# Nanobody substitutions against an Arcobacter thioredoxin domain-containing protein

The target is a thioredoxin domain-containing protein from Arcobacter, possibly just one domain of it: MKAISNLEQIKEIIASREALIIYFSSKSCSVCKVLKPKIEKEVSSYFDKISFFEIKIEESLEISSYFTVFQAPTILFYLDGKEFLKEGKNISISAFINAIKRPYEMFYGE

The starting nanobody, numbered sequentially rather than by an antibody scheme: QVQLVESGGGLVQAGGSLRLSCAASGSIADANVAGWYRQAPGKQRELVAAIFSSGRTNYADSVKGRFTLSRDNAKNTVYLQMNSLKPEDTAVYYCNVVTRNSYWGQGTQVTVSS

The predicted pose of the binder on its target:
């Protein structure tokens, strides 16, 4: 999972249309620390073309405001330059993975 | 909830053409992606073609250049134009529309005779 620190970089990645997961966390969020490696493991086990980025809310209010994300954990899935999915609070990793499988397969043919 | 009804399947000679239609009971304007899968006897269901809300398309290698996918949001319909059909294209074809949920039609049989 890559850390992103400026909004222009994120916009360029979205403009590439490729699959992207943005994980919003904070330093005060203990559950975020436990959830992050679990999401990384599950995503990598099912998908090989998804870029996975972490945004720490307190370190980039510009980015958090742009995506309208003010609570951690929050996870976004982007594909084809669009937000396909936004989940927060009680994230079910299995439900998230299942929800993105079909669009991913349809986009990449896998 | 969205219901999908496929039509346009049938029996056709090799080299022929068919146009499949997938009519939705509700608006597909909010669908992120729509497309067609197919399943031949004894095989797993495979992606044939997909069209995204941007207009971007993806085709299986086996159908590129022969099949064309389009969508008409005003009619809530997705179309698959199938040209230069081969016996290997024989399958049940299923429409799939993905919003926050994935919706499937019941399938339409396409049979290509040599």
């Amino acid at each position: 999972m890559k850390a992103i620190s400026n909004l222009e970089q994120i916009k360029e990645i979205i403009a590439s249309r490729e699959a992207l997961i943005i994980y919003f966390s904070s330093k005060s969020c203990s559950v975020c620390k436990v959830l992050k490696p679990k999401i990384e493991k599950e995503v990598s086990s099912y998908f090989d073309k998804i870029s996975f980025f972490e945004i720490k809310i307190e370190e980039s209010l510009e980015i958090s405001s742009y995506f309208t994300v003010f609570q951690a954990p929050t996870i976004l899935f982007y594909l084809d330059g669009k937000e396909f999915l936004k989940e927060g609070k009680n994230i079910s990793i299995s439900a998230f993975i299942n929800a993105i499988k079909r669009p991913y397969e349809m986009f990449y043919g896998e | 909830q969205v219901q999908l009804v496929e039509s346009g399947g049938g029996l056709v000679q090799a080299g022929g053409s068919l146009r499949l239609s997938c009519a939705a009971s509700g608006s597909i304007a909010d669908a992120n992606v729509a497309g067609w899968y197919r399943q031949a006897p004894g095989k797993q269901r495979e992606l044939v073609a997909a069209i995204f809300s941007s207009g971007r398309t993806n085709y299986a290698d086996s159908v590129k250049g022969r099949f064309t996918l389009s969508r008409d949001n005003a009619k809530n319909t997705v179309y698959l134009q199938m040209n230069s059909l081969k016996p290997e294209d024989t399958a049940v074809y299923y429409c799939n529309v993905v919003t926050r949920n994935s919706y499937w039609g019941q399938g339409t049989q396409v049979t290509v005779s040599s």

Every structure and effect on binding described here is a prediction, presumably a reasonable guess, but not a measurement.

## Trial 1: V33A

Alanine replaces V33 in the binder's first complementarity-determining region (CDR1), where valine rests against target M106. Computed binding stays about the same, so the starting design remains the current lead. A33 still reaches M106, and binder V98 now touches it too, which may make up for the two lost methyl groups.

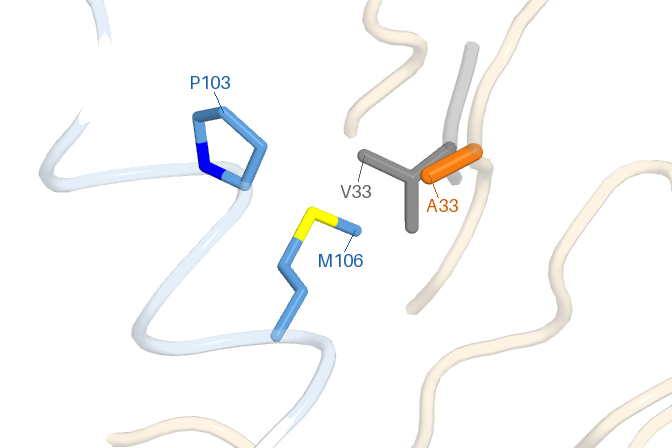
V33A with target P103 and M106, showing the old side chain in gray, the new one in orange and target residues in blue. In every panel, a dashed line is a polar contact in that particular model; the text goes by what most predictions agree on, which may be fewer bonds.

## Trial 2: A50V

Binder A50, in CDR2, also lies against target M106 and here becomes valine. The modelled interaction gets much weaker, and the substitution is dropped. The nanobody no longer has a reliable predicted placement, so new contacts cannot be read. A plausible inference is that a branched side chain takes up space that the methionine needs.

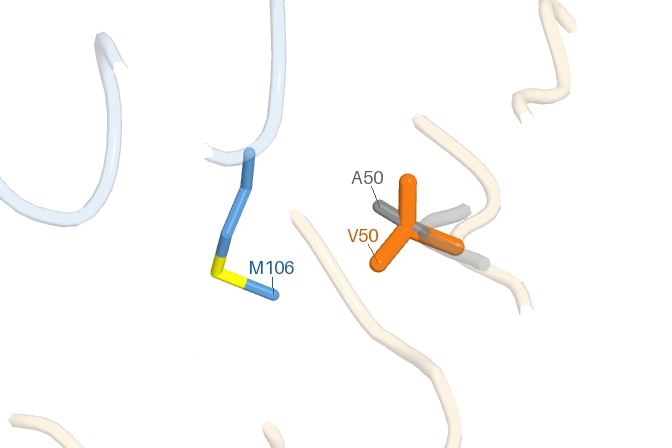
A50V beside target M106.

## Trial 3: S54N

In CDR2, S54 forms a hydrogen bond with target D80. With asparagine in its place, the design ranks far lower, so serine stays. No trustworthy arrangement of the complex emerges. Asparagine can form hydrogen bonds too, but its longer amide may not fit the distance and angle that suit a hydroxyl.

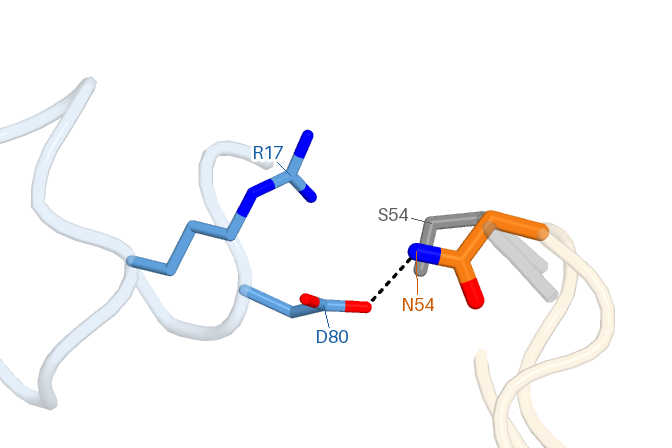
S54N with target R17 and D80.

## Trial 4: F52Y

This substitution adds a hydroxyl to the CDR2 ring of F52, which contacts target D80, F84, M106 and F107. Computed binding goes down sharply, and phenylalanine is retained. The variant's position on the target is uncertain. The ring's original surroundings are largely nonpolar, so the hydroxyl may be crowded or buried without a hydrogen-bond partner.

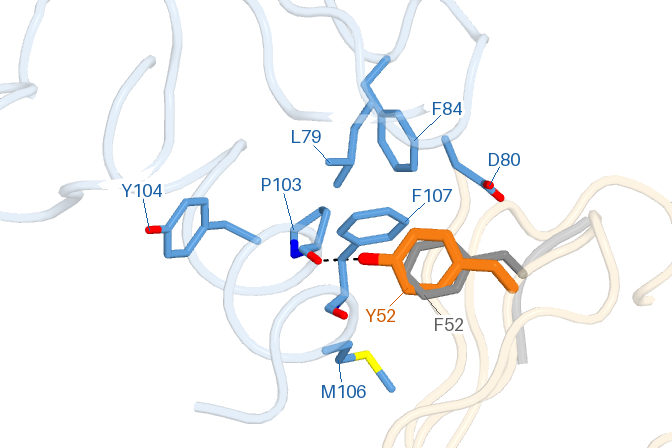
F52Y among target L79, D80, F84, P103, Y104, M106 and F107.

## Trial 5: G35M

Methionine replaces G35, a CDR1 residue that only grazes target M106. The result ranks far below the current lead and is set aside. The prediction yields no dependable complex. Glycine's light contact need not mean there is room to fill: a long side chain could collide with M106 or with the nanobody itself.

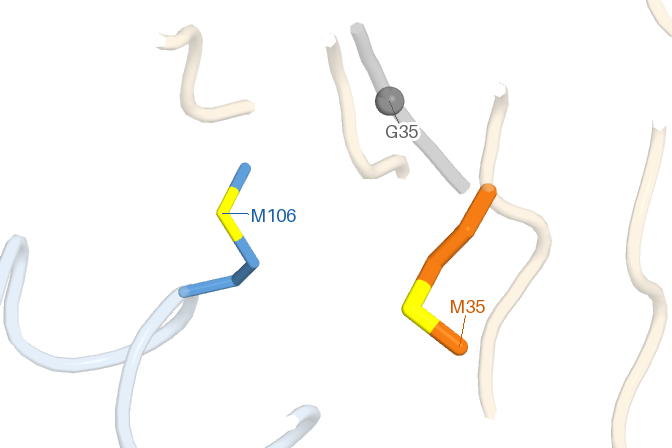
G35M near target M106.

## Trial 6: V98G

Binder V98, in CDR3, leans on target P103, and glycine removes its side chain. The modelled interaction is about as strong as before, leaving the current lead in place. G98 has no consistent target contact, and binder Y37 stops packing against target R102. However, binder R100 gains a salt bridge to target E87, and binder S102 a hydrogen bond to target R102. These gains may offset the losses.

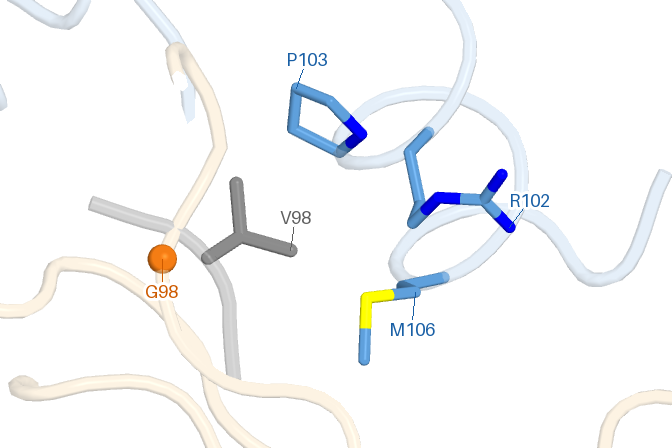
V98G with target R102, P103 and M106.

## Trial 7: S53F

Phenylalanine takes the place of S53, a CDR2 residue hydrogen-bonded to target K82. The ranking hardly moves, and the substitution is not carried forward. The ring now lies against K82. Lysine offers both a charged tip and a hydrocarbon stem, so one kind of contact may simply stand in for another.

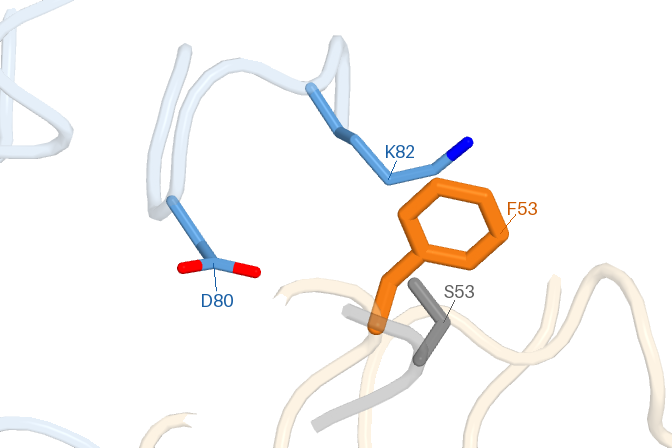
S53F beside target D80 and K82.

## Trial 8: S102G

Binder S102, in CDR3, only brushes target R102 and here becomes glycine. Computed binding is essentially unchanged, as is the current lead. G102 makes no lasting contact with the target, and binder Y37 loses its hydrogen bond to target R102, suggesting that neither this bond nor the serine contributes much.

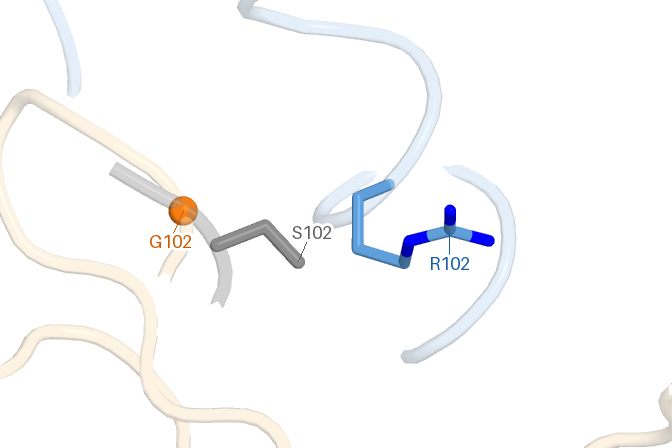
Binder S102G near target R102.

## Trial 9: N58K

The CDR2 residue N58 hydrogen-bonds to the backbone of target M106. When it becomes lysine, the modelled interaction gets weaker, so asparagine is kept. K58 bonds to the backbone of target F107 instead, while binder Y37 loses both its hydrogen bond and its packing with target E105. Binder R100 gains contact with target L85 and a salt bridge to target E87, apparently too little compensation. The longer, charged side chain may nudge the interface out of alignment.

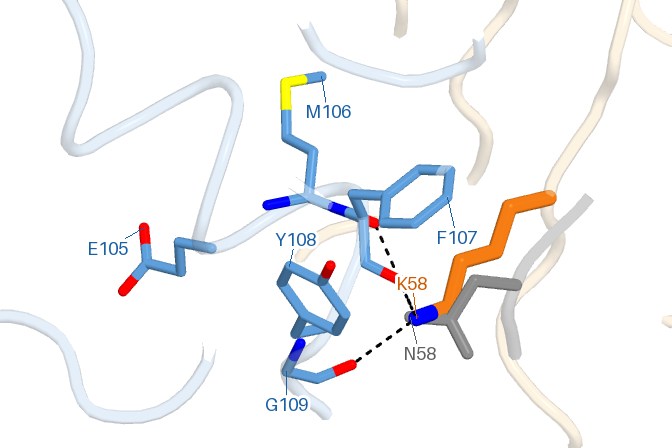
N58K with target E105, M106, F107, Y108 and G109.

## Trial 10: N101S

Serine replaces N101, a CDR3 residue with no persistent target contact. The variant ranks about level with the current lead and is not adopted. S101 does not engage the target either, which probably explains why exchanging these small polar residues matters so little.

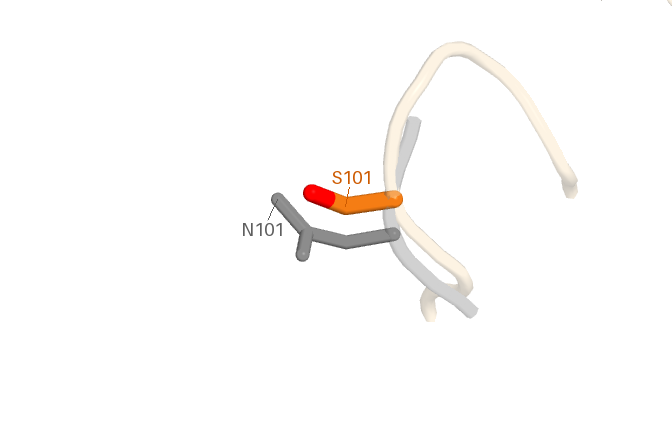
N101S, with no target residue near enough to be drawn.

## Trial 11: N32I

In CDR1, N32 sits against target F84, and this trial makes it isoleucine. Computed binding holds steady, and the starting design remains the current lead. I32 touches the same ring, so a more hydrophobic side chain seems to add little when it finds no new partner.

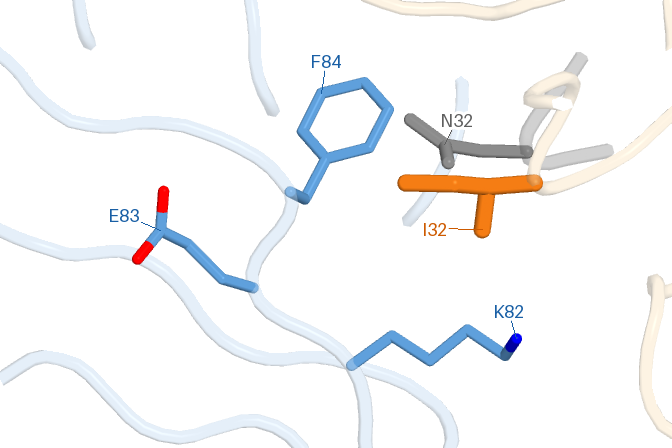
N32I with target K82, E83 and F84.

## Trial 12: S54H

Histidine replaces binder S54, the CDR2 hydrogen-bond partner of target D80. The modelled interaction becomes far weaker, and the substitution is discarded. H54 rests against target R17 and K82 but lacks the bond to D80. Together with S54N, this suggests that the site needs a small, precisely placed hydroxyl, for which larger polar groups are poor substitutes.

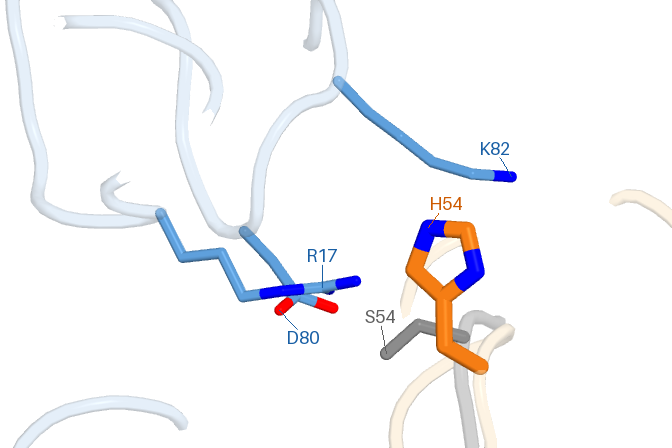
S54H among target R17, D80 and K82.

## Trial 13: V98F

Binder V98, the CDR3 contact with target P103, now becomes phenylalanine. Computed binding goes up, and this design becomes the current lead. F98 keeps the contact with P103 and also reaches target F84. Elsewhere, binder N32 gains a hydrogen bond to the backbone of target E83, and binder Y37 loses its bond to target R102.

The ring probably helps by spanning two nonpolar residues, one on a helix and one on a strand. This fits V98G as well: valine may be too short to contribute much, so removing it costs little even though a larger residue has something to gain.

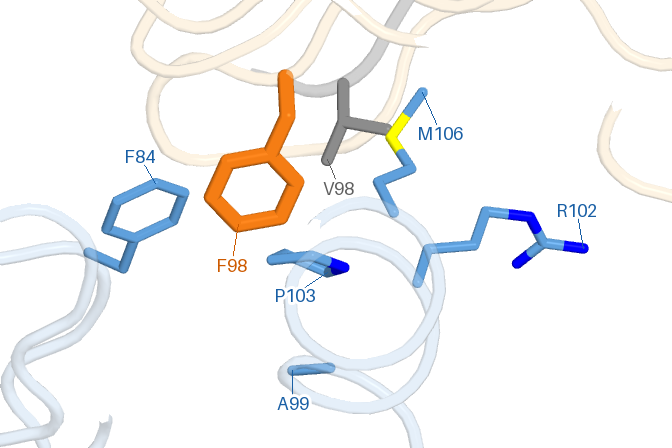
V98F with target F84, A99, R102, P103 and M106.

## Trial 14: N58R

With V98F in place, arginine replaces N58, the CDR2 residue bonded to the backbone of target M106. The design ranks much lower than the current lead and is rejected. R58 bonds to the backbone of target F107 and lies along F107, Y108 and G109, while binder N96 gains contact with target M106. The added contacts do not explain so large a drop. As with lysine, though, the bond to M106 disappears, hinting that a short, neutral amide fits better than a long cation.

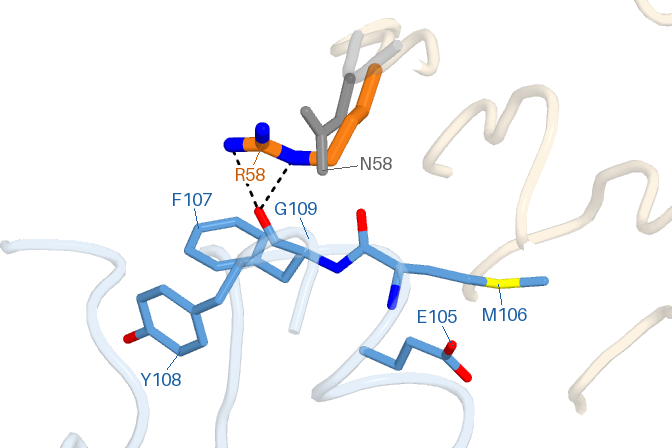
N58R alongside target E105, M106, F107, Y108 and G109.

## Trial 15: R100G

Glycine replaces R100 in CDR3, where arginine makes only glancing contact with target L85. The modelled interaction gets stronger, and the current lead now carries both V98F and R100G. G100 merely skims target F84 and L85, but binder N96 now presses against target M106. Glycine's own contacts hardly account for the gain. Removing a bulky, little-used side chain and freeing the backbone may let CDR3 settle more closely.

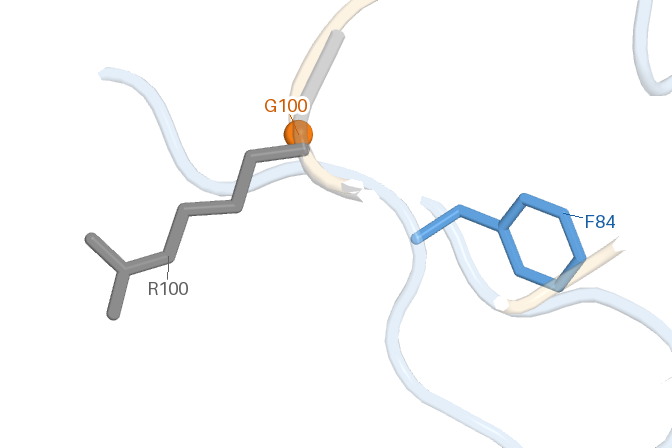
R100G near target F84.

## Trial 16: N96P

Binder N96, in CDR3, touches target M106 in the current lead and here becomes proline. Computed binding goes down, so asparagine stays. P96 has no stable target contact, binder F98 loses target F84, and binder W104 loses target R102. New contacts form from binder L47, F52 and F98 to target E105, L79 and R102, respectively. Proline restricts the backbone and lacks an amide hydrogen, so it may distort the base of CDR3 and redirect F98.

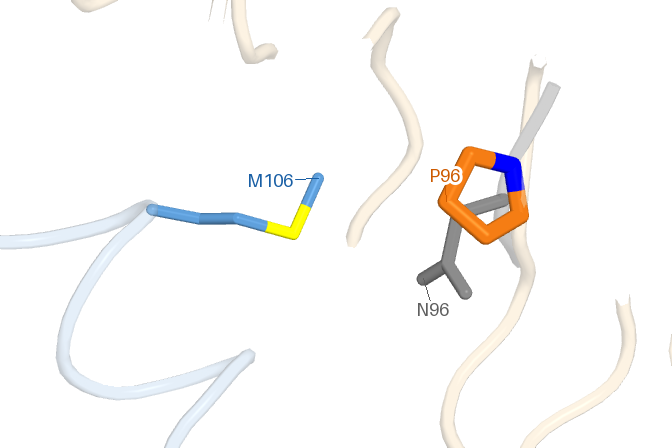
N96P beside target M106.

## The resulting design

The best design overall combines V98F and R100G and ranks far higher than the starting nanobody, with a confidently predicted interface.

Its sequence: QVQLVESGGGLVQAGGSLRLSCAASGSIADANVAGWYRQAPGKQRELVAAIFSSGRTNYADSVKGRFTLSRDNAKNTVYLQMNSLKPEDTAVYYCNVFTGNSYWGQGTQVTVSS

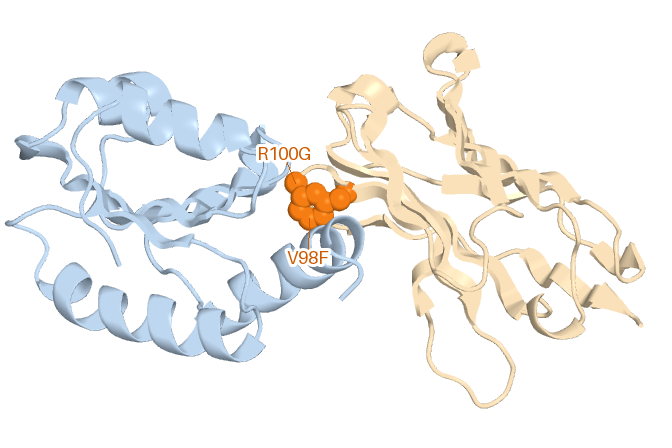
The whole final complex, with the target in pale blue, the binder in pale orange and the V98F and R100G substitutions as orange spheres.

## What this target wants from a binder

The predictions favor a close fit around target M106, supplied by binder V33, Y37, L47, A50, F52 and N96. Small residues seem necessary at binder positions 35 and 50. Phenylalanine is favored at 52, where it meets target F84, M106 and F107, and at 98, where it bridges target F84 and P103.

Around this nonpolar center, the predictions favor short polar side chains at two binder positions: S54 for target D80, and N58 for the backbone of target M106 and, in the final design, F107. Framework residue Y37 adds a hydrogen bond to target E105. With F98 present, glycine is preferred to arginine at binder position 100. Binder positions 32, 33, 53, 101 and 102 each tolerate the one alternative tried.

For predicted binding, the binder changes to avoid are added bulk at 35, 50 or 54, a ring hydroxyl at 52, a long positive side chain at 58, and proline at 96.